Substitutions in a nanobody designed against a RidA family protein

The target is a RidA family protein from Natrialbaceae: MENEQIAESRPVRASESSRKQRDGSAFTGAFGKKTGSSDLLFLEGTLPEQDGEVARTEPPSRQLEICLENLEAELRRYGKDPSHVLQLTLYLADMDAYRSVNETYEEFFDETQPARTTVGVCELLGGAAVTIDGVVAIE

The starting binder is a nanobody (VHH), numbered sequentially rather than by an antibody scheme: EVQLVESGGGLVQPGRSLTLSCAASGFSGTFRTVGWYRQAPGKQRELVAAISIVITEYADSVKGRFTISRDNAKNSIYLQMNSLRPEDTALYYCAAGTGFISSLKYWGQGTQVTVSS

Modelled complex:
């Protein structure tokens, strides 16, 4: 059996339930995501920067929106879109914001999701509440 | 029941200007991302312009001539098209959503723009 929990350029099949079946918490992301190529782009950390400034006074969910749009802008320069993201790490300065941040994340990644790790940290660069990084399939 | 309705298309001479409008209804709140796409006969639909929180993007063929804008109070999206050329002839679609530009969910029916002598 091919590793059916890992789909080429797609989240694990039939698995919207895999991220919502955990007792008492909703986890978002695919188990894994394969590339169809041998070439990868490793992204630097993406800040919630708007007009050259970290949007540190915005709510965490708004900061995630800005991070994800910055990510999409960079992907488009490489002729890619978010479906090409294989893995994404979500960093939170305050895990109390997890629920609202995750709800916003799901609005962006509703069908095609990268593998995701979510990490709480003490502090993020620029006073950000949210940052992301990831790995993208390219050729 | 979200609806996007385009208007302002028509027949114009090369070098002239048009303003397209798109009225959105049936959505509580504002769309995070809005854009204009176009499709010429026999061609694939292409992005013309999009605007979101941090992204303002134009197709290379329209940069400097077209301007996208939005009025959230009126739930309206505009495309100002200056210095029109025959190759701008197409059916123009308004699109909107709450996620990535690459995955907009709501689409209008389109308004025809024809640029010819």
């Amino acid at each position: 059996m091919e590793n059916e929990q890992i789909a080429e350029s797609r989240p694990v099949r039939a698995s919207e339930s895999s991220r919502k079946q955990r007792d008492g918490s909703a986890f978002t992301g695919a188990f894994g995501k394969k590339t169809g190529s041998s070439d990868l782009l490793f992204l630097e950390g993406t800040l919630p920067e708007q007009d050259g400034e970290v949007a540190r006074t915005e709510p965490p969910s708004r900061q995630l929106e800005i991070c994800l749009e910055n990510l999409e802008a960079e992907l488009r320069r490489y002729g890619k879109d978010p479906s090409h993201v294989l893995q994404l790490t979500l960093y939170l300065a305050d895990m109390d914001a997890y629920r609202s941040v995750n709800e916003t994340y799901e609005e962006f990644f509703d069908e095609t999701q990268p593998a995701r790790t979510t990490v709480g940290v003490c502090e993020l660069l620029g006073g950000a509440a949210v940052t992301i990084d990831g790995v993208v399939a390219i050729e | 029941e979200v609806q996007l309705v385009e208007s302002g298309g028509g027949l114009v001479q090369p070098g002239r200007s048009l303003t397209l409008s798109c009225a959105a209804s049936g959505f509580s709140g504002t769309f995070r991302t809005v854009g204009w796409y176009r499709q010429a006969p026999g061609k694939q639909r292409e992005l013309v312009a999009a605007i979101s929180i941090v992204i303002t993007e134009y197709a290379d063929s329209v940069k400097g001539r077209f301007t996208i804008s939005r009025d959230n109070a009126k739930n309206s999206i505009y495309l100002q098209m200056n210095s029109l050329r025959p190759e701008d002839t197409a059916l123009y679609y308004c699109a909107a959503g709450t996620g990535f530009i690459s995955s907009l969910k709501y689409w209008g029916q389109g308004t025809q723009v024809t640029v010819s002598s």

All structures and changes in binding described here come from computation, not experiment.

The first design, I55L/S102F, scores above the starting nanobody. In CDR3, Phe102 gives up the serine's side-chain hydrogen bond to target Glu72 but keeps the backbone bond and lies against target Glu72 and Arg76. In CDR2, Leu55 makes less contact than isoleucine did, so the added aromatic packing may explain the gain. Both substitutions are carried forward.

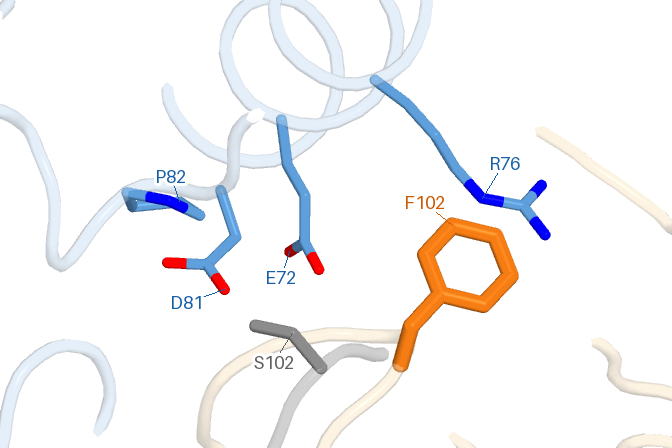
S102F, with the old side chain in gray, the new one in orange, and target Glu72, Arg76, Asp81 and Pro82 in blue. Only one of the repeated predictions is pictured each time, with dashes for its possible hydrogen bonds; the text goes by what most predictions agree on, which may be fewer bonds.

V54N/T98W/I101H scores far below the best design so far. The variant cannot be placed reliably on the target. It puts polar groups where binder Val54 and Ile101 rested on the target helix bearing Glu69 and adds bulk at position 98, but the responsible change is unclear.

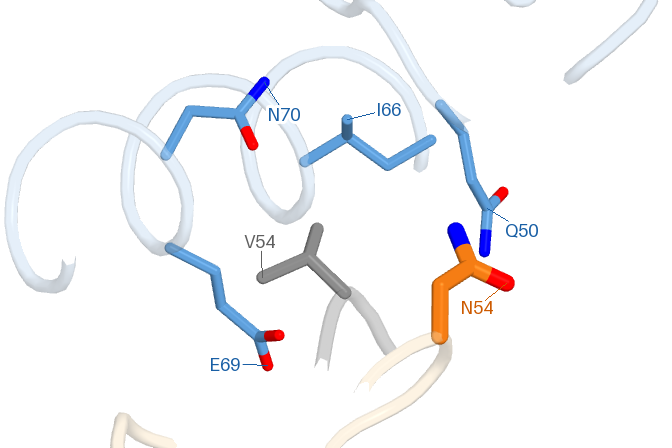
V54N, overlaid on the earlier design's pose, with target Gln50, Ile66, Glu69 and Asn70.

With R32G/T33S/F102M, the score falls far below the best design so far. Glycine removes binder Arg32's salt bridge to target Glu69 and its packing against target Glu65, Glu69 and Phe108, while Met102 lacks the packing of the phenylalanine. A new hydrogen bond from binder Ser33 to target Glu69 apparently cannot compensate, perhaps because this acidic patch favors a positive partner.

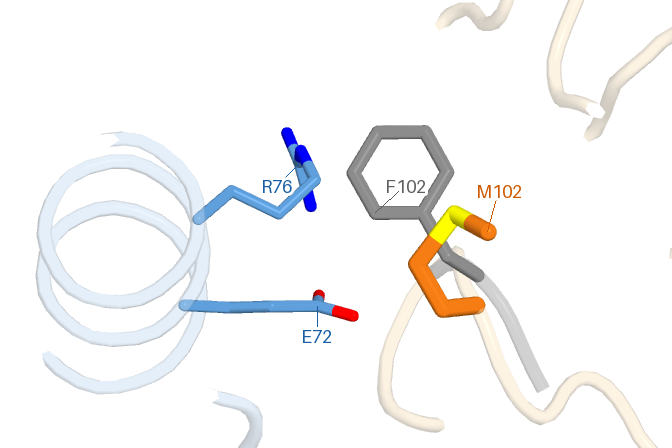
F102M beside target Glu72 and Arg76.

S52G/I53T/V54H/F102S scores above the best design so far. Binder Gly52 loses a hydrogen bond to target Glu69, but Thr53 hydrogen-bonds to that residue and to target Arg62. Binder His54 keeps valine's contacts, reaches target Gln50 and hydrogen-bonds to target Asn70. The restored Ser102 regains its side-chain bond to target Glu72, and binder Arg32 switches from target Glu69 to salt bridges with Glu65 and Glu107. Side chains that both pack and hydrogen-bond seem to suit this polar surface. All four substitutions are kept.

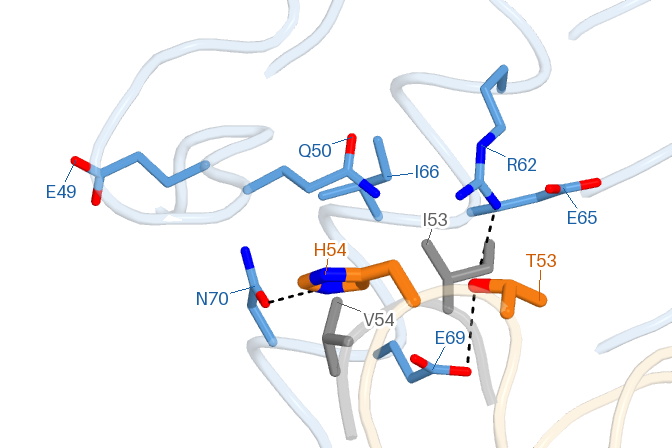
I53T/V54H among target Gln50, Arg62, Glu65, Ile66, Glu69 and Asn70.

The T53D/H54V design scores far below the best design so far and yields no dependable model of the complex. Aspartate would bring a negative charge close to target Glu65 and Glu69, and valine's side chain cannot hydrogen-bond to target Asn70. Either could contribute.

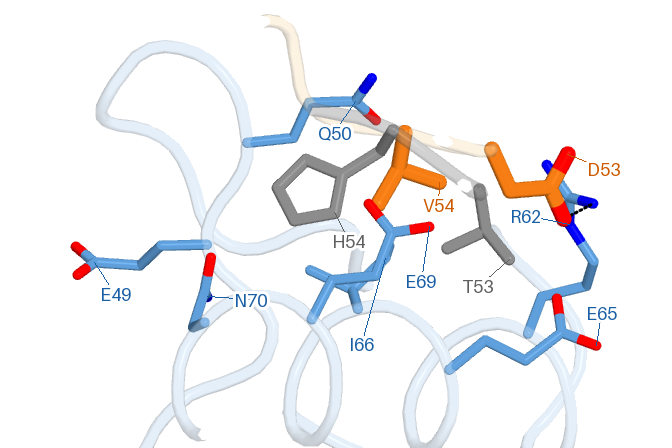
T53D/H54V near target Arg62, Glu65, Glu69 and Asn70.

T53I/H54V/S103Q scores below the best design so far. Binder Ile53 and Val54 still pack against the target and keep their backbone bonds to its Glu69, but the hydrogen bonds to target Arg62 and Asn70 disappear, as does the side-chain bond to Glu69. Binder Gln103 only grazes the surface, which suggests that the lost CDR2 bonds account for the decline.

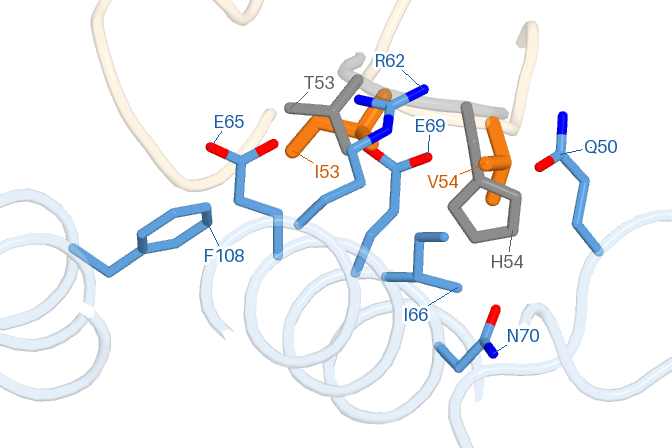
T53I/H54V with target Arg62, Glu65, Glu69, Asn70 and Phe108.

Introducing H54Y/E57W/I101Y/S102Y gives a score far below the best design so far. No reliable binding position emerges. The substitutions remove binder Glu57's salt bridge to target Arg76 and replace the side chains bonded to target Asn70 and Glu72, and four large rings may also crowd the helix.

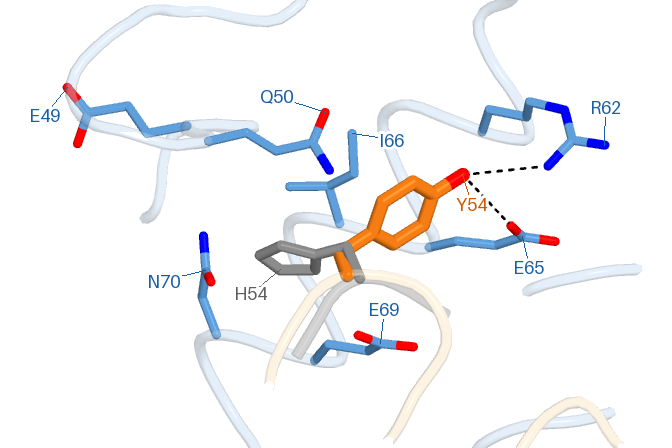
H54Y beside target Gln50, Ile66, Glu69 and Asn70.

R32K/T53R/H54T/S102R also scores far below the best design so far, and its placement is uncertain. Although the site is acidic, extra positive charge is evidently not enough. Long arginines may fit poorly where binder Thr53 and Ser102 made short hydrogen bonds, and Lys32 may not span target Glu65 and Glu107 as arginine did.

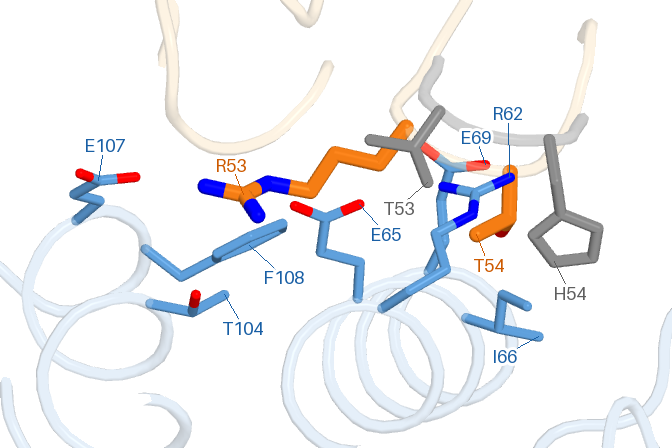
T53R/H54T, overlaid on the earlier design's pose, with target Arg62, Glu65, Glu69 and Phe108.

For L55I/G99Y/F100G, the score is far below the best design so far, with no trustworthy pose. Binder Phe100 had occupied a hydrophobic patch formed by target Leu68, Pro82, Phe108 and Phe109, beside Glu72. Removing its ring is a likely cause, though a tyrosine in place of the neighboring glycine could also distort CDR3.

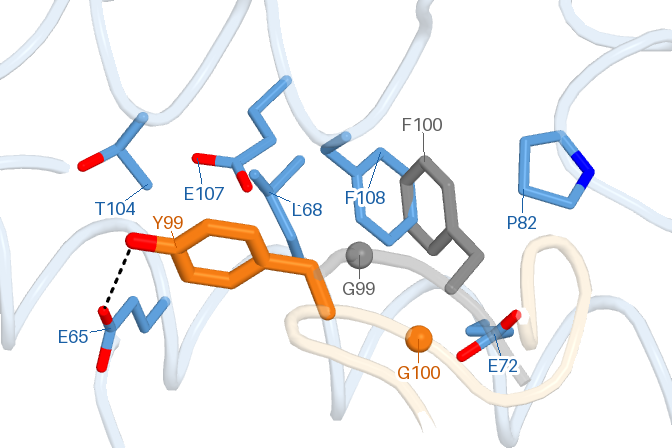
G99Y/F100G near target Leu68, Glu72, Pro82 and Phe108.

The E57Y/S103F/L104M design scores above the best design so far. Binder Tyr57 trades a salt bridge with target Arg76 for packing against target Ala73 and Arg76. Binder Phe103 covers target Pro82 and Ser83, whereas the serine hardly reached the target, and Met104, like the leucine before it, makes no lasting contact. Binder Thr98 also gains a hydrogen bond to the backbone of target Glu107, and binder Ile101 now meets target Arg76. Broader packing at the edges of the site plausibly explains the gain, and all three substitutions are carried forward.

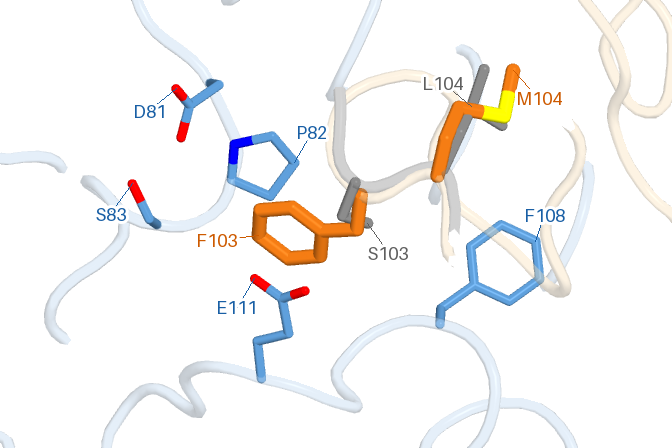
S103F/L104M with target Asp81, Pro82, Ser83 and Phe108.

H54Y/G99S scores far below the best design so far. Binder Tyr54 hydrogen-bonds to target Glu65 instead of Asn70, and binder Ser99 adds a bond to the backbone of target Phe108. Meanwhile, the backbone bonds linking binder Thr53 to target Arg62 and binder Thr98 to target Glu107 are lost, suggesting that the larger side chains displace their neighbors.

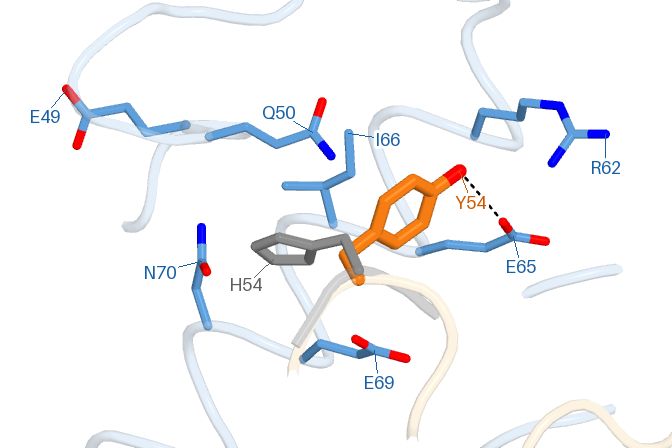
H54Y among target Gln50, Arg62, Glu65, Ile66, Glu69 and Asn70.

T98P/K105R scores about level with the best design so far. Binder Pro98 loses the bond to the backbone of target Glu107, Arg105 preserves lysine's salt bridge to target Asp110, and binder Tyr57 gains a hydrogen bond to target Glu69. These effects may be small or may cancel. Neither substitution is retained.

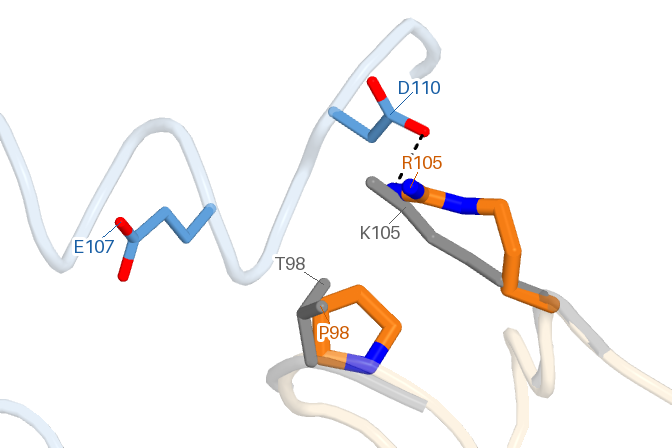
T98P/K105R beside target Glu107 and Asp110.

With L55R/F100S/S102K, the design scores far below the best design so far and cannot be positioned with confidence. Serine cannot fill the hydrophobic patch as binder Phe100 did, a plausible cost. The long, charged residues at binder positions 55 and 102 may also disturb the contacts with target Glu69 and Glu72.

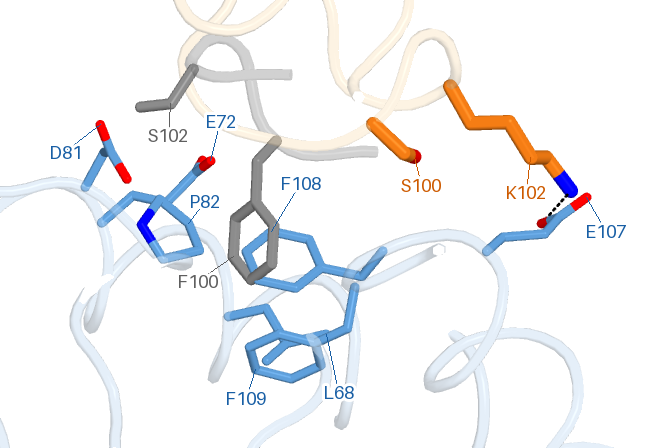
F100S/S102K near target Leu68, Glu72, Asp81, Pro82, Phe108 and Phe109.

H54V/L55I/Y57D scores far below the best design so far. Binder Ile55 reproduces leucine's contacts, but Val54 lacks the hydrogen bond to target Asn70. Binder Asp57 forms a salt bridge with target Arg76 at the expense of tyrosine's packing, and binder Ile101 also loses contact with that arginine. The charge pair seems insufficient to offset these losses.

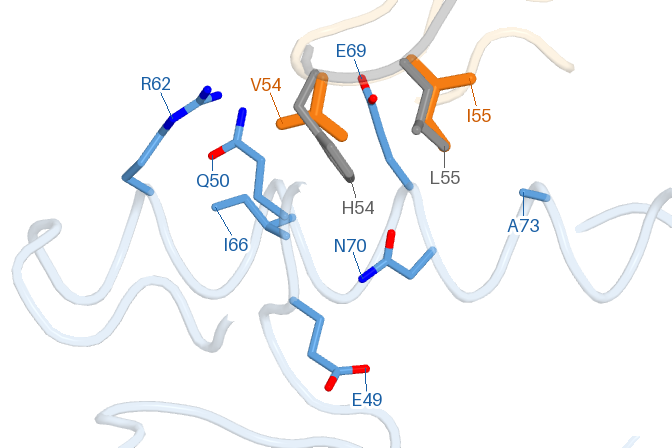
H54V/L55I with target Gln50, Ile66, Glu69, Asn70 and Ala73.

The score for H54V/F103N lies far below the best design so far. Binder Val54 again keeps histidine's packing without its bond to target Asn70. Binder Asn103 hydrogen-bonds to target Asp110 but no longer covers target Pro82 and Ser83. Both losses may matter, and their effects cannot be separated.

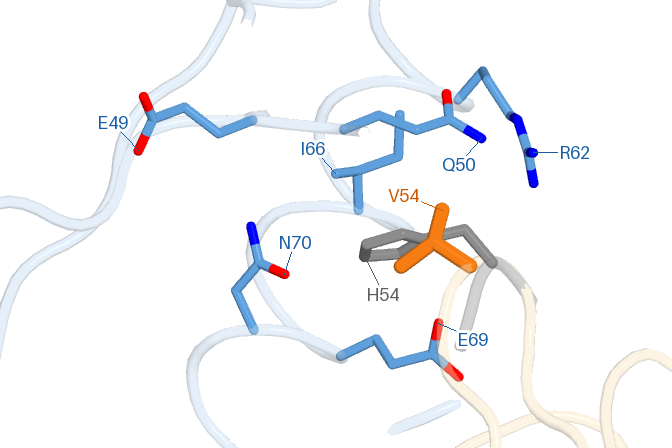
H54V beside target Gln50, Ile66, Glu69 and Asn70.

T98V/G99V scores far below the best design so far. Binder Val98 has no hydroxyl to bond with the backbone of target Glu107, while binder Val99 presses against target Glu65 and Phe108. Binder Arg32 loses its contact with that phenylalanine, and binder Lys105 its salt bridge to target Asp110. Since the Pro98 design lost the same backbone bond without penalty, crowding at position 99 is the likelier explanation.

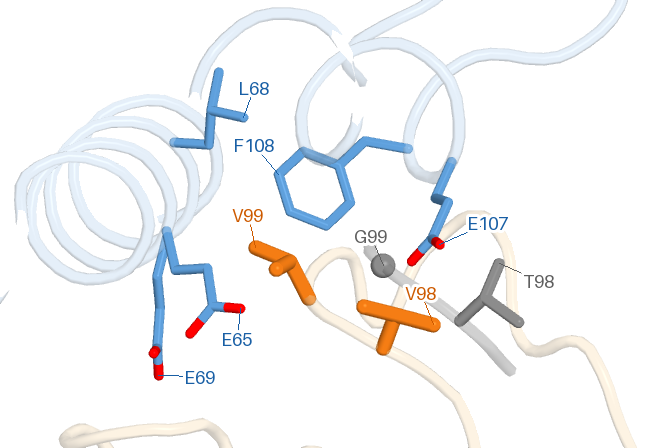
T98V/G99V near target Glu65, Glu107 and Phe108.

The T53D/I101N design scores far below the best design so far, and its binding position is unresolved. As before, binder Asp53 may be repelled by target Glu65 and Glu69. Asparagine would also offer less nonpolar surface than binder Ile101 laid against target Arg76.

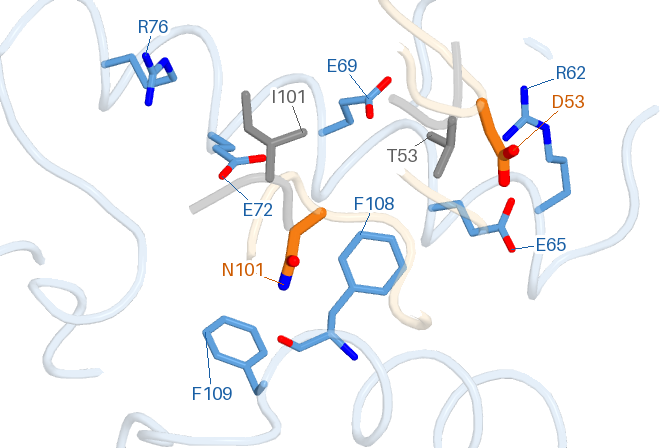
T53D/I101N, overlaid on the earlier design's pose, with target Arg62, Glu65, Glu69, Glu72 and Arg76.

The best design overall is the one produced by E57Y/S103F/L104M, which differs from the start by S52G/I53T/V54H/I55L/E57Y/S103F/L104M. It scores far above the starting nanobody, and its interface is predicted with confidence. Its sequence is: EVQLVESGGGLVQPGRSLTLSCAASGFSGTFRTVGWYRQAPGKQRELVAAIGTHLTYYADSVKGRFTISRDNAKNSIYLQMNSLRPEDTALYYCAAGTGFISFMKYWGQGTQVTVSS

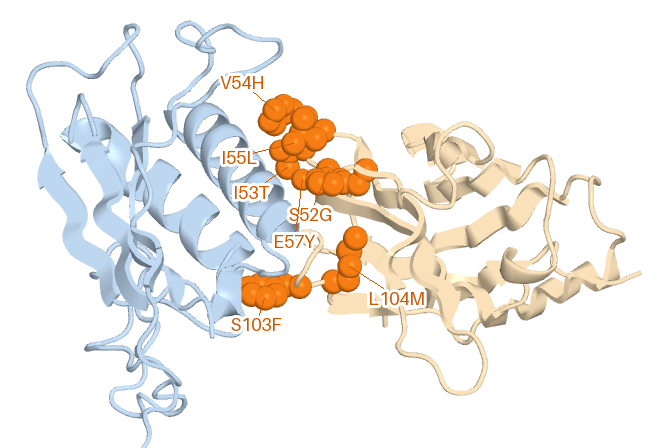
The final complex, with the target in pale blue, the binder in pale orange and the side chains that differ from the start as orange spheres.

The predictions favor a binder that hydrogen-bonds closely to the target's acidic helix, with binder positions 53 to 55 making backbone bonds to target Glu69, and positions 101 and 102 to target Glu72. In CDR2, they prefer a small hydroxyl-bearing residue at 53 and a histidine at 54 that both packs and reaches target Asn70. In CDR3, they favor phenylalanine at 100 for the hydrophobic patch around target Leu68 and Phe108. Aromatic rings at binder positions 57 and 103 extend the packing to target Arg76 and Pro82, respectively. Positive charge appears suitable where it has a defined partner: binder Arg32 with target Glu65 and Glu107, and lysine or arginine at binder position 105 with target Asp110.

The predictions disfavor binders with aspartate at 53, replacements for His54 or Arg32, a small residue at 100, anything tried in place of Gly99, or long basic side chains at 53, 55 and 102. Because every design combines substitutions, these single-position preferences remain inferences.